# Substitutions in a minibinder against Urinicoccus flavodoxin

The target is flavodoxin from Urinicoccus.

Target sequence: MKGLVLYSSRTGRTRKLARGLYEKLKDWDVDIQDTKDKPNIEAYDTIFLGFWAYKATIDPSVEKILDQLKGKDVYVFGTLAYYDDSDHAYRVRTNAIQAVEDHGARCIGSFITMGGLDQARVEAKKQAKRPLKHPLTKASLMRYDLTKDYPTDVDIAYLAEKVNLKLKIMEESGGDL

Starting binder sequence: MRRRRRRISRELRKELIRIVALWRLRYDERMDQFEKLMKRGKSEEARREYRYRRERTQNRFRIRDKDGRLIYVAREVLL

Computed backbone of the complex, before any changes:
């Protein structure tokens, strides 16, 4: 296996998760790259694809490179600014799986966790003089407050163990899931 | 469960024990955050989500850790 942790990140939340995962994959032949650096994806057979949730699916930067994942094993992982055991989070995860498989990849696993908005961005929303496209409510402010400190080191460690388990199963089975 | 070589099964069991321990720590972090929000009494969304998380947690497996303690596995650990 020659693996690439390939991530897109807007606020640094997905980057934190991706870098933490990379550090815990040291027993495997794995590199790490940001999608914005346009790495040579062709050189890898297994991609650990990090996204941030956008309109209930993968973000636009990941969307742009999906065709390059054809024929590869892909583990999708992501962050969302919402409760990660919600029906919404389940939908985001399902959509991410479908997106990579629609472009000819084999999805070998999935993981989504909370990754909050930048607090400067939340404060800017509070100070906006014009109507917001998505109005601030008591519920949305509480959600932003709860999610602001995520992902945590426990989220990172948990993702890493799920990935390691999947890779060990595939190694023992000759590539079967 | 299909029979496999015992060595292979034991290694996967060790991985599952680690994953369940980390799932439990992650779950406890979220419950602590939601309980803090509930004490503030400020959001119907947080109240609904806190109840929802509790109701969605189910025991699917019982395994033992390295010290012989029973660990319960939520369905979401295996997804």

All structures and binding effects described here are inferred by computation, not observed in experiments.

## The loops and the helix faces

The first mutant combines I8K and S43M, in binder loop residues that have no steady contact with the target. Within the binder, these changes decrease the predicted affinity for the target. No reliable bound arrangement emerges, which the original contacts do not explain, and the starting design remains the current lead.

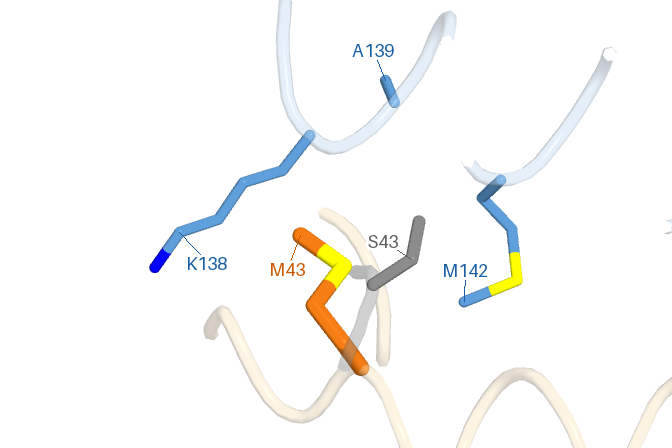
S43M near target Lys138, Ala139 and Met142, with the old side chain gray, the new one orange and target residues blue. Each close-up shows one of several predicted models, with close polar atoms joined by dashes; a bond that most other predictions lack is treated as absent in the text.

The next mutant carries W23F, A46V and V77A. Trp23 in helix 1 rests on target Tyr158, Ala46 in helix 2 lacks a steady partner, and Val77 in helix 3 grazes target Tyr158 and Lys162. As far as predicted binding goes, the set is neutral, and it is not kept. Phe23 preserves the aromatic contact and Ala77 stays peripheral, while Val46 reaches target Lys138 and Met142 without evident net benefit.

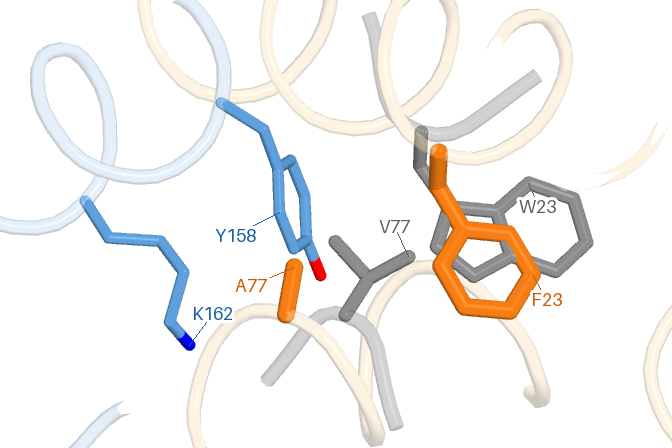
V77A and W23F beside target Tyr158 and Lys162.

L25M and E76I alter Leu25, which lies against target Val154, and Glu76, which brushes target Tyr158 and Lys162. The pair pushes predicted binding sharply downward and is discarded. The model finds no dependable placement for this binder. Losing a branched side chain at 25 or a carboxylate at 76 could matter, but the effects cannot be separated.

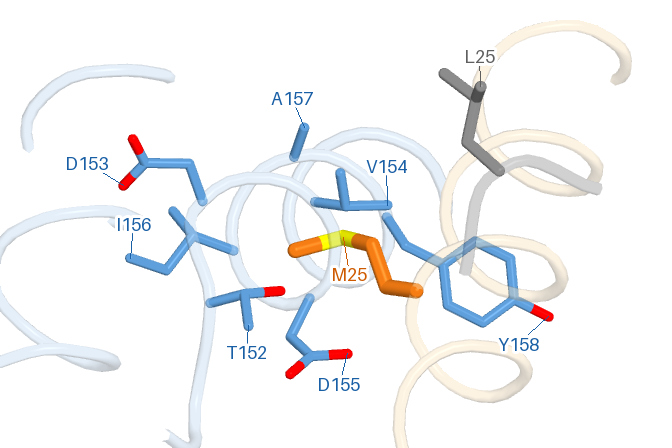
L25M, laid onto the earlier design's pose, beside target residues Thr152 to Tyr158.

F34G removes a helix 1 ring that has no steady target contact. For the binder carrying it, the modelled association is on par with the current lead, which is retained. Gly34 likewise contacts nothing, suggesting that the ring contributes little at this stage.

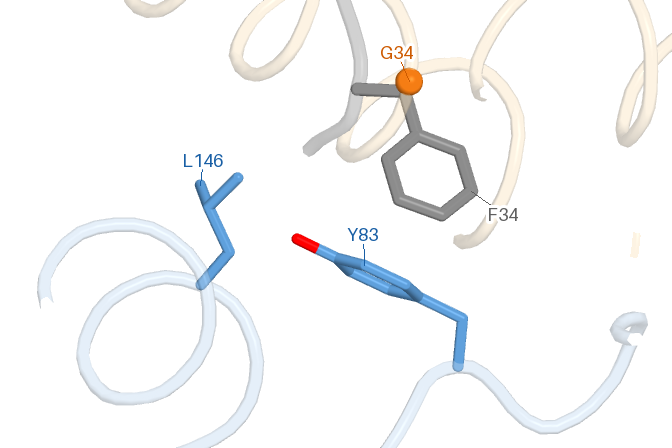
F34G near target Tyr83 and Leu146.

L79I changes the binder's C-terminal residue, which lightly touches target Arg93, Ser110 and Lys162. The change leaves predicted affinity essentially unaltered and is not adopted. Ile79 lies against Arg93 and hydrogen-bonds to Lys162 through its backbone, but the two isomers appear interchangeable here.

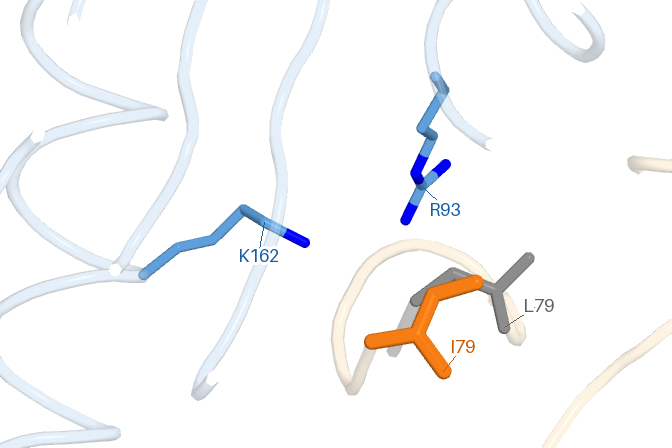
L79I beside target Arg93 and Lys162.

## Helix 1 along the target surface

W23M and L37I replace Trp23, on target Tyr158, and Leu37, on target Met142 and Leu146. In terms of predicted binding, the combination is neutral, so the current lead stands. Met23 still meets Tyr158, and Ile37 keeps both partners while adding target Asp145. Both sites remain hydrophobic, which probably accounts for the tolerance.

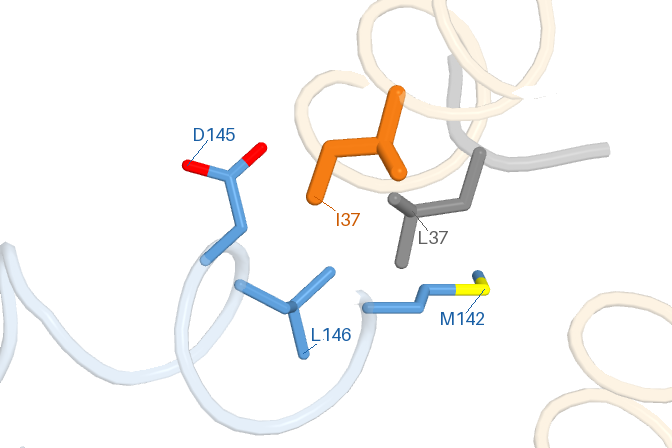
L37I beside target Met142, Asp145 and Leu146.

L37I is next paired with E29Q. Glu29 hydrogen-bonds to target Thr152 and touches Val154, but sits near the like charge of target Asp155. Together the substitutions push predicted binding upward, and this mutant becomes the current lead. Gln29 keeps the Thr152 and Val154 contacts without the negative charge, while Ile37 adds target Tyr83. Relief of repulsion is a plausible cause, although E29Q is not tested alone.

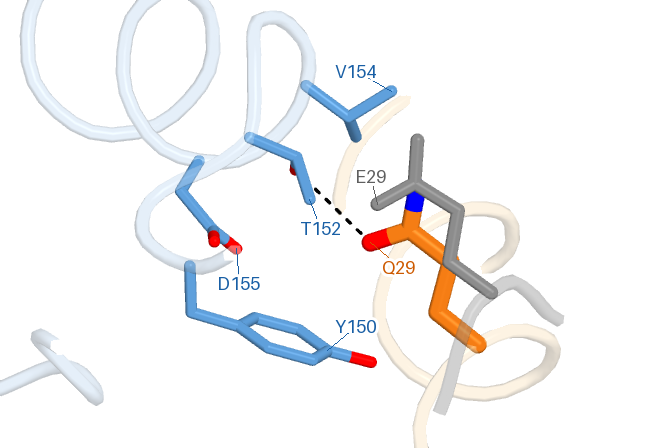
E29Q among target Tyr150, Thr152, Val154 and Asp155.

I19A, L22A and I37M follow. Ile19 covers target Tyr158, Glu161 and Leu165; Leu22 covers target Ala157, Tyr158 and Glu161; and Ile37 contacts target Tyr83, Met142 and Leu146. For the binder carrying all three, the modelled association is favored over the current lead, and all are carried forward. Ala19 retains only Glu161, Ala22 retains Tyr158 and Glu161, and Met37 keeps the same partners. Smaller side chains may let helix 1 settle more comfortably, but the contacts alone do not explain the gain.

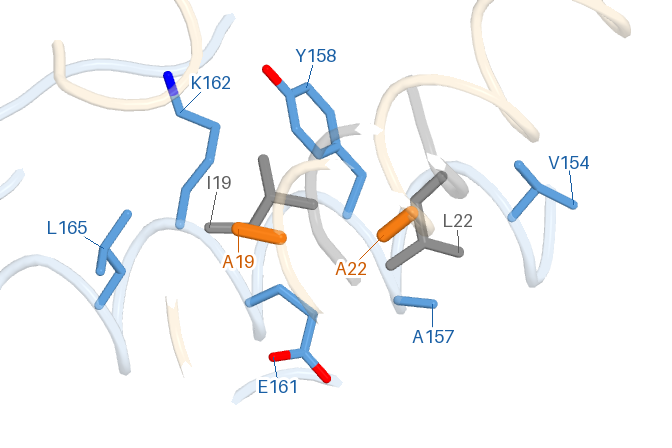
L22A and I19A facing target Ala157, Tyr158, Glu161 and Leu165.

R30S and Q33L replace two polar residues. Arg30 forms salt bridges with target Asp84 and Asp155 and a hydrogen bond to Thr113, while Gln33 touches target Tyr83 and Met114 and bonds to the Leu146 backbone. These changes make no clear difference to predicted affinity and are not kept. Ser30 has no steady partner, but Leu33 lies against Tyr83, Met114 and Leu146, and binder Gln29 gains a hydrogen bond to Asp155. These contacts may offset the lost salt bridges.

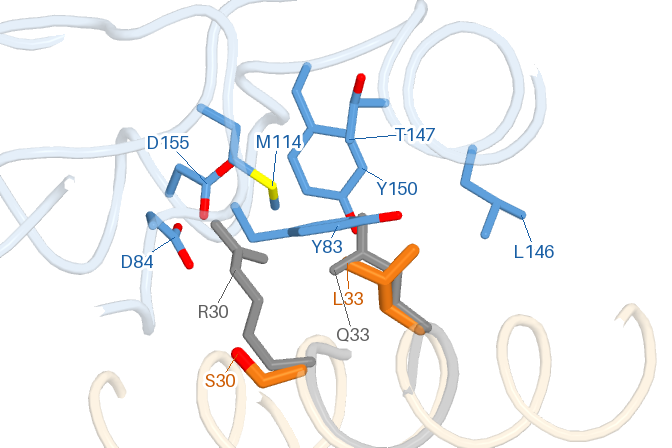
Q33L and R30S near target Tyr83, Asp84, Met114, Leu146 and Asp155.

## Polar contacts across the three helices

R18Y and E49L affect Arg18, which forms a salt bridge with target Glu161, and Glu49 in helix 2, which touches target Ser86. As far as predicted binding goes, the pair is strongly detrimental and is rejected. No well-defined complex is obtained. Tyrosine cannot reproduce the salt bridge, and leucine may suit its polar surroundings poorly, so either could be responsible.

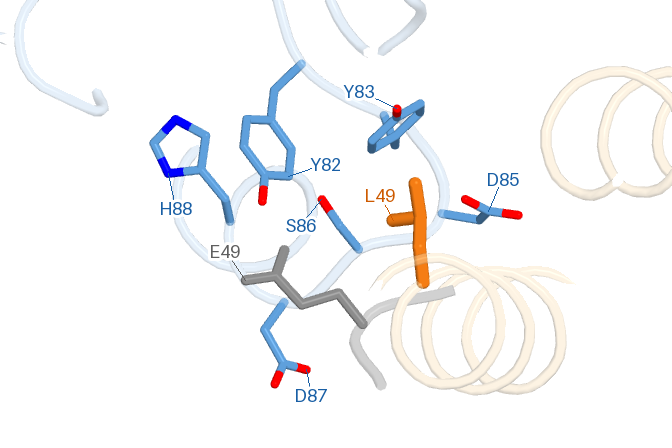
E49L, laid onto the earlier design's pose, near target Tyr83, Asp85, Ser86 and Asp87.

G41S and E76D change a loop glycine with no steady contact and Glu76, whose backbone hydrogen-bonds to target Lys162. The substitutions move predicted binding upward, and both enter the current lead. Ser41 remains without a partner. Asp76 keeps the backbone bond and adds hydrogen bonds to target Tyr158 and a salt bridge with Arg93. The shorter acid may anchor helix 3 better, though an indirect effect of Ser41 cannot be excluded.

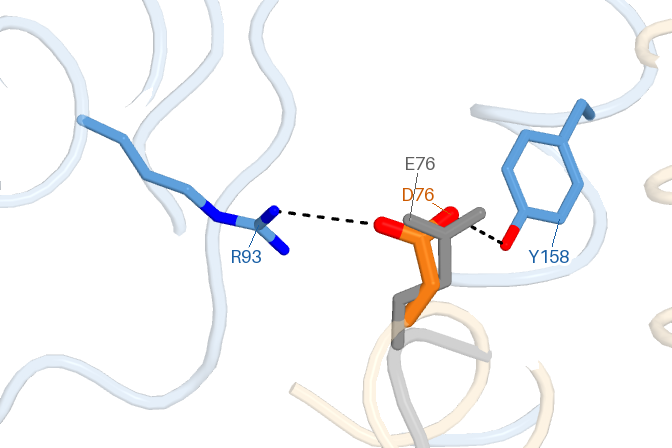
E76D with target Arg93 and Tyr158.

R26W replaces a well-connected helix 1 residue. Arg26 forms salt bridges with target Asp84 and Asp155, hydrogen-bonds to Thr113, and touches Phe111, Val154 and Tyr158. For the binder carrying R26W, the computed association is favored over the current lead, which it replaces. Trp26 contacts only Tyr158, while binder Ala19 gains target Leu165 and Gln29 bonds to Asp155. A broad ring may suit Tyr158 better, and binder Arg30 can still pair with both aspartates, perhaps making a second arginine dispensable.

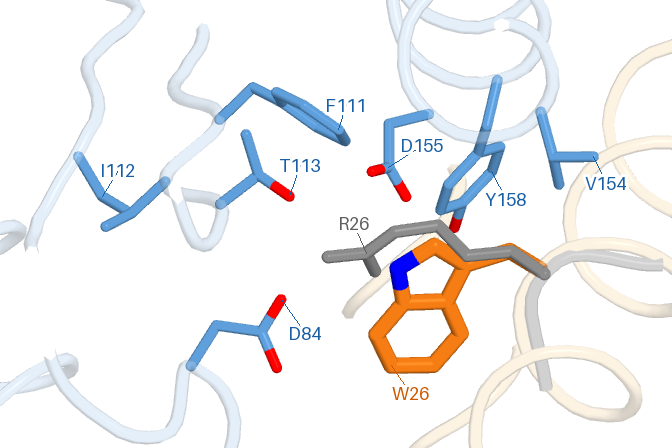
R26W among target Asp84, Phe111, Thr113, Val154, Asp155 and Tyr158.

## The surfaces around target Leu146 and Tyr158

M37E alters Met37, which now lies against target Asp145 and Leu146. The change greatly decreases the binder's predicted affinity and is rejected. Glu37 touches target Tyr83 and Leu146, and binder Tyr50 loses target Met142. A carboxylate is probably costly on this largely nonpolar patch beside Asp145, where leucine, isoleucine and methionine are all accommodated.

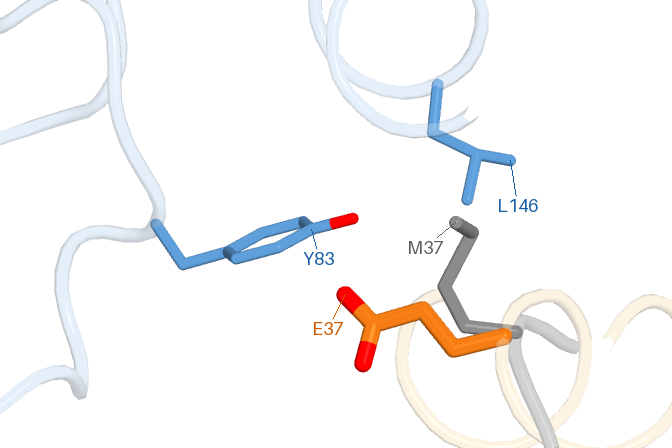
M37E near target Tyr83 and Leu146, with the old binder laid onto the new pose.

W23T shrinks the binder tryptophan at position 23, which rests on target Tyr158. For predicted binding, the substitution is detrimental, and Trp23 stays. Thr23 still reaches Tyr158, but the hydrogen bonds from binder Asp76 to Tyr158 and from Gln29 to target Asp155 are lost. Threonine likely offers too little nonpolar surface, unlike the phenylalanine and methionine tolerated in earlier combinations.

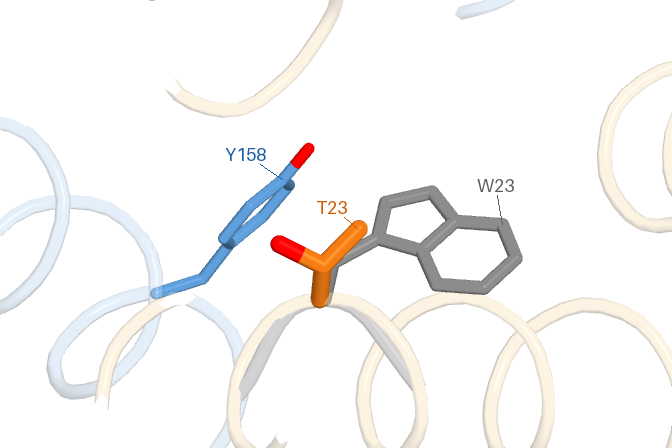
W23T beside target Tyr158.

W23K, Q33L and F34Y come together. Trp23 contacts target Tyr158, Gln33 contacts target Leu146 and Tyr150, and Phe34 now contacts target Tyr83 and Leu146. The trio drives predicted binding steeply downward and is dropped. Lys23 stays on Tyr158, Leu33 exchanges Tyr150 for target Thr147, and Tyr34 gives up Leu146 while hydrogen-bonding to target Asp85. Added polarity at 23 and 34 may weaken packing, but no single substitution can be blamed.

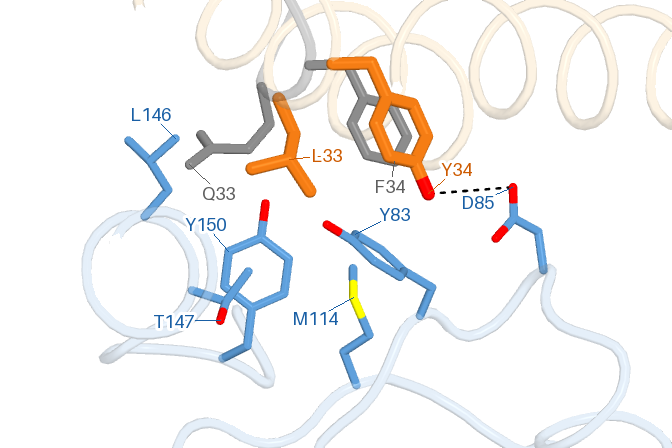
Q33L and F34Y near target Tyr83, Asp85, Leu146, Thr147 and Tyr150.

## Contacts at the edges of the site

E45N replaces the helix 2 glutamate that forms a salt bridge with target Lys138. For this mutant, the modelled association is disfavored relative to the current lead, so Glu45 is retained. Asn45 has no steady contact, and binder Arg56 loses its salt bridge with target Asp87. The shorter, neutral side chain presumably fails to secure this helix.

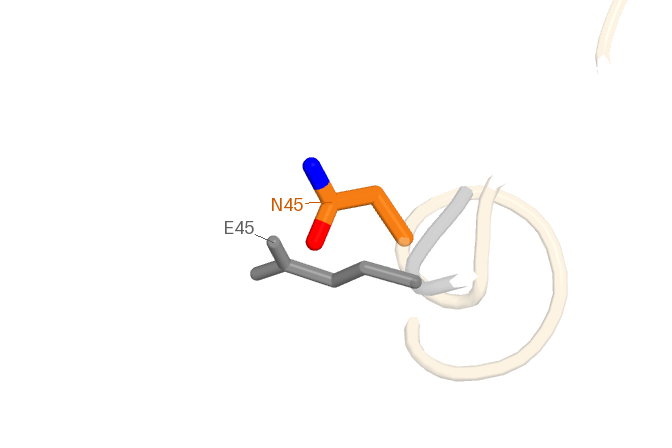
E45N, with the old binder laid onto the new pose and no target residue close enough to be drawn.

W23K is combined with A46D, replacing Trp23 on target Tyr158 and Ala46 on target Met142. The changes lower the binder's predicted affinity, and neither is kept. Both contacts persist, and Asp46 adds a salt bridge with target Lys138. That gain may be outweighed by placing charges against two largely nonpolar side chains, though neither substitution is isolated.

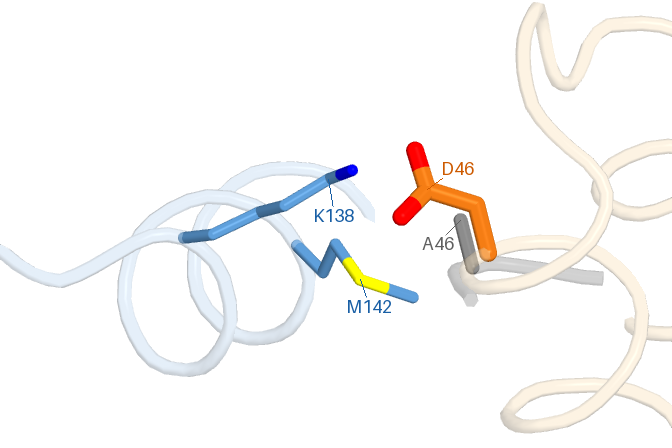
A46D beside target Lys138 and Met142.

L16V shortens the helix 1 leucine that lies against target Leu165. As far as predicted binding goes, it is detrimental, and Leu16 stays. Val16 still touches Leu165, but binder Ala19 no longer does. Valine's shorter reach and lower helix propensity may loosen this packing.

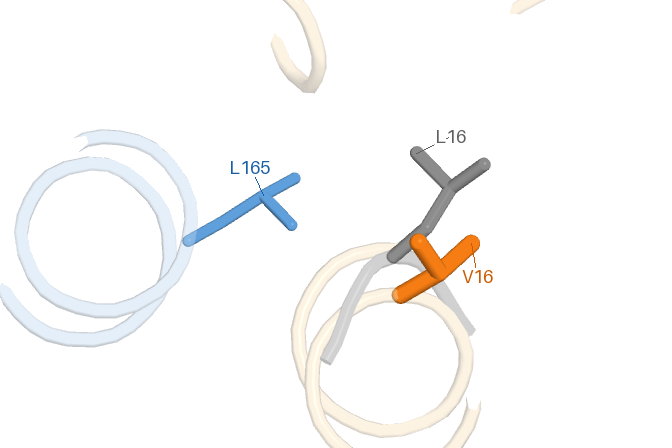
L16V beside target Leu165.

## The interface as a whole

The best design is the current lead established by R26W. It carries I19A, L22A, R26W, E29Q, L37M, G41S and E76D, is predicted to bind far better than the starting design, and has a confidently modelled interface.

Final binder sequence: MRRRRRRISRELRKELIRAVAAWRLWYDQRMDQFEKMMKRSKSEEARREYRYRRERTQNRFRIRDKDGRLIYVARDVLL

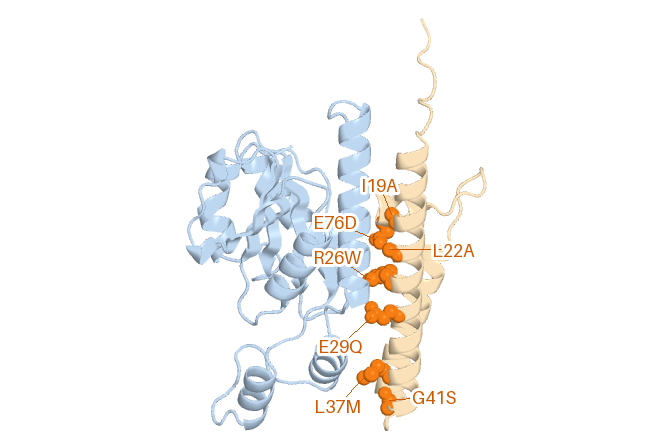
The final complex, with the target pale blue, the binder pale orange and side chains that differ from the start as orange spheres.

The predictions favor a helix 1 that presents leucine at 16 to target Leu165, large hydrophobic side chains at 23 and 26 to Tyr158, and an uncharged, nonpolar residue at 37 to Leu146. Alanines at 19 and 22, neutral glutamine at 29 near target Asp155, and aspartate at 76 near Tyr158 also belong to the favored design, although each arrived with other substitutions. Glutamate at 45 is preferred for pairing with target Lys138. Binder Arg30, Arg56 and Arg60 meet the target's aspartates, but salt bridges are not uniformly necessary, as position 26 shows.

The predictions disfavor an acid at 37, threonine at 23, valine at 16 and asparagine at 45. Lysine at 23 also warrants caution, since both combinations containing it are predicted to bind less well.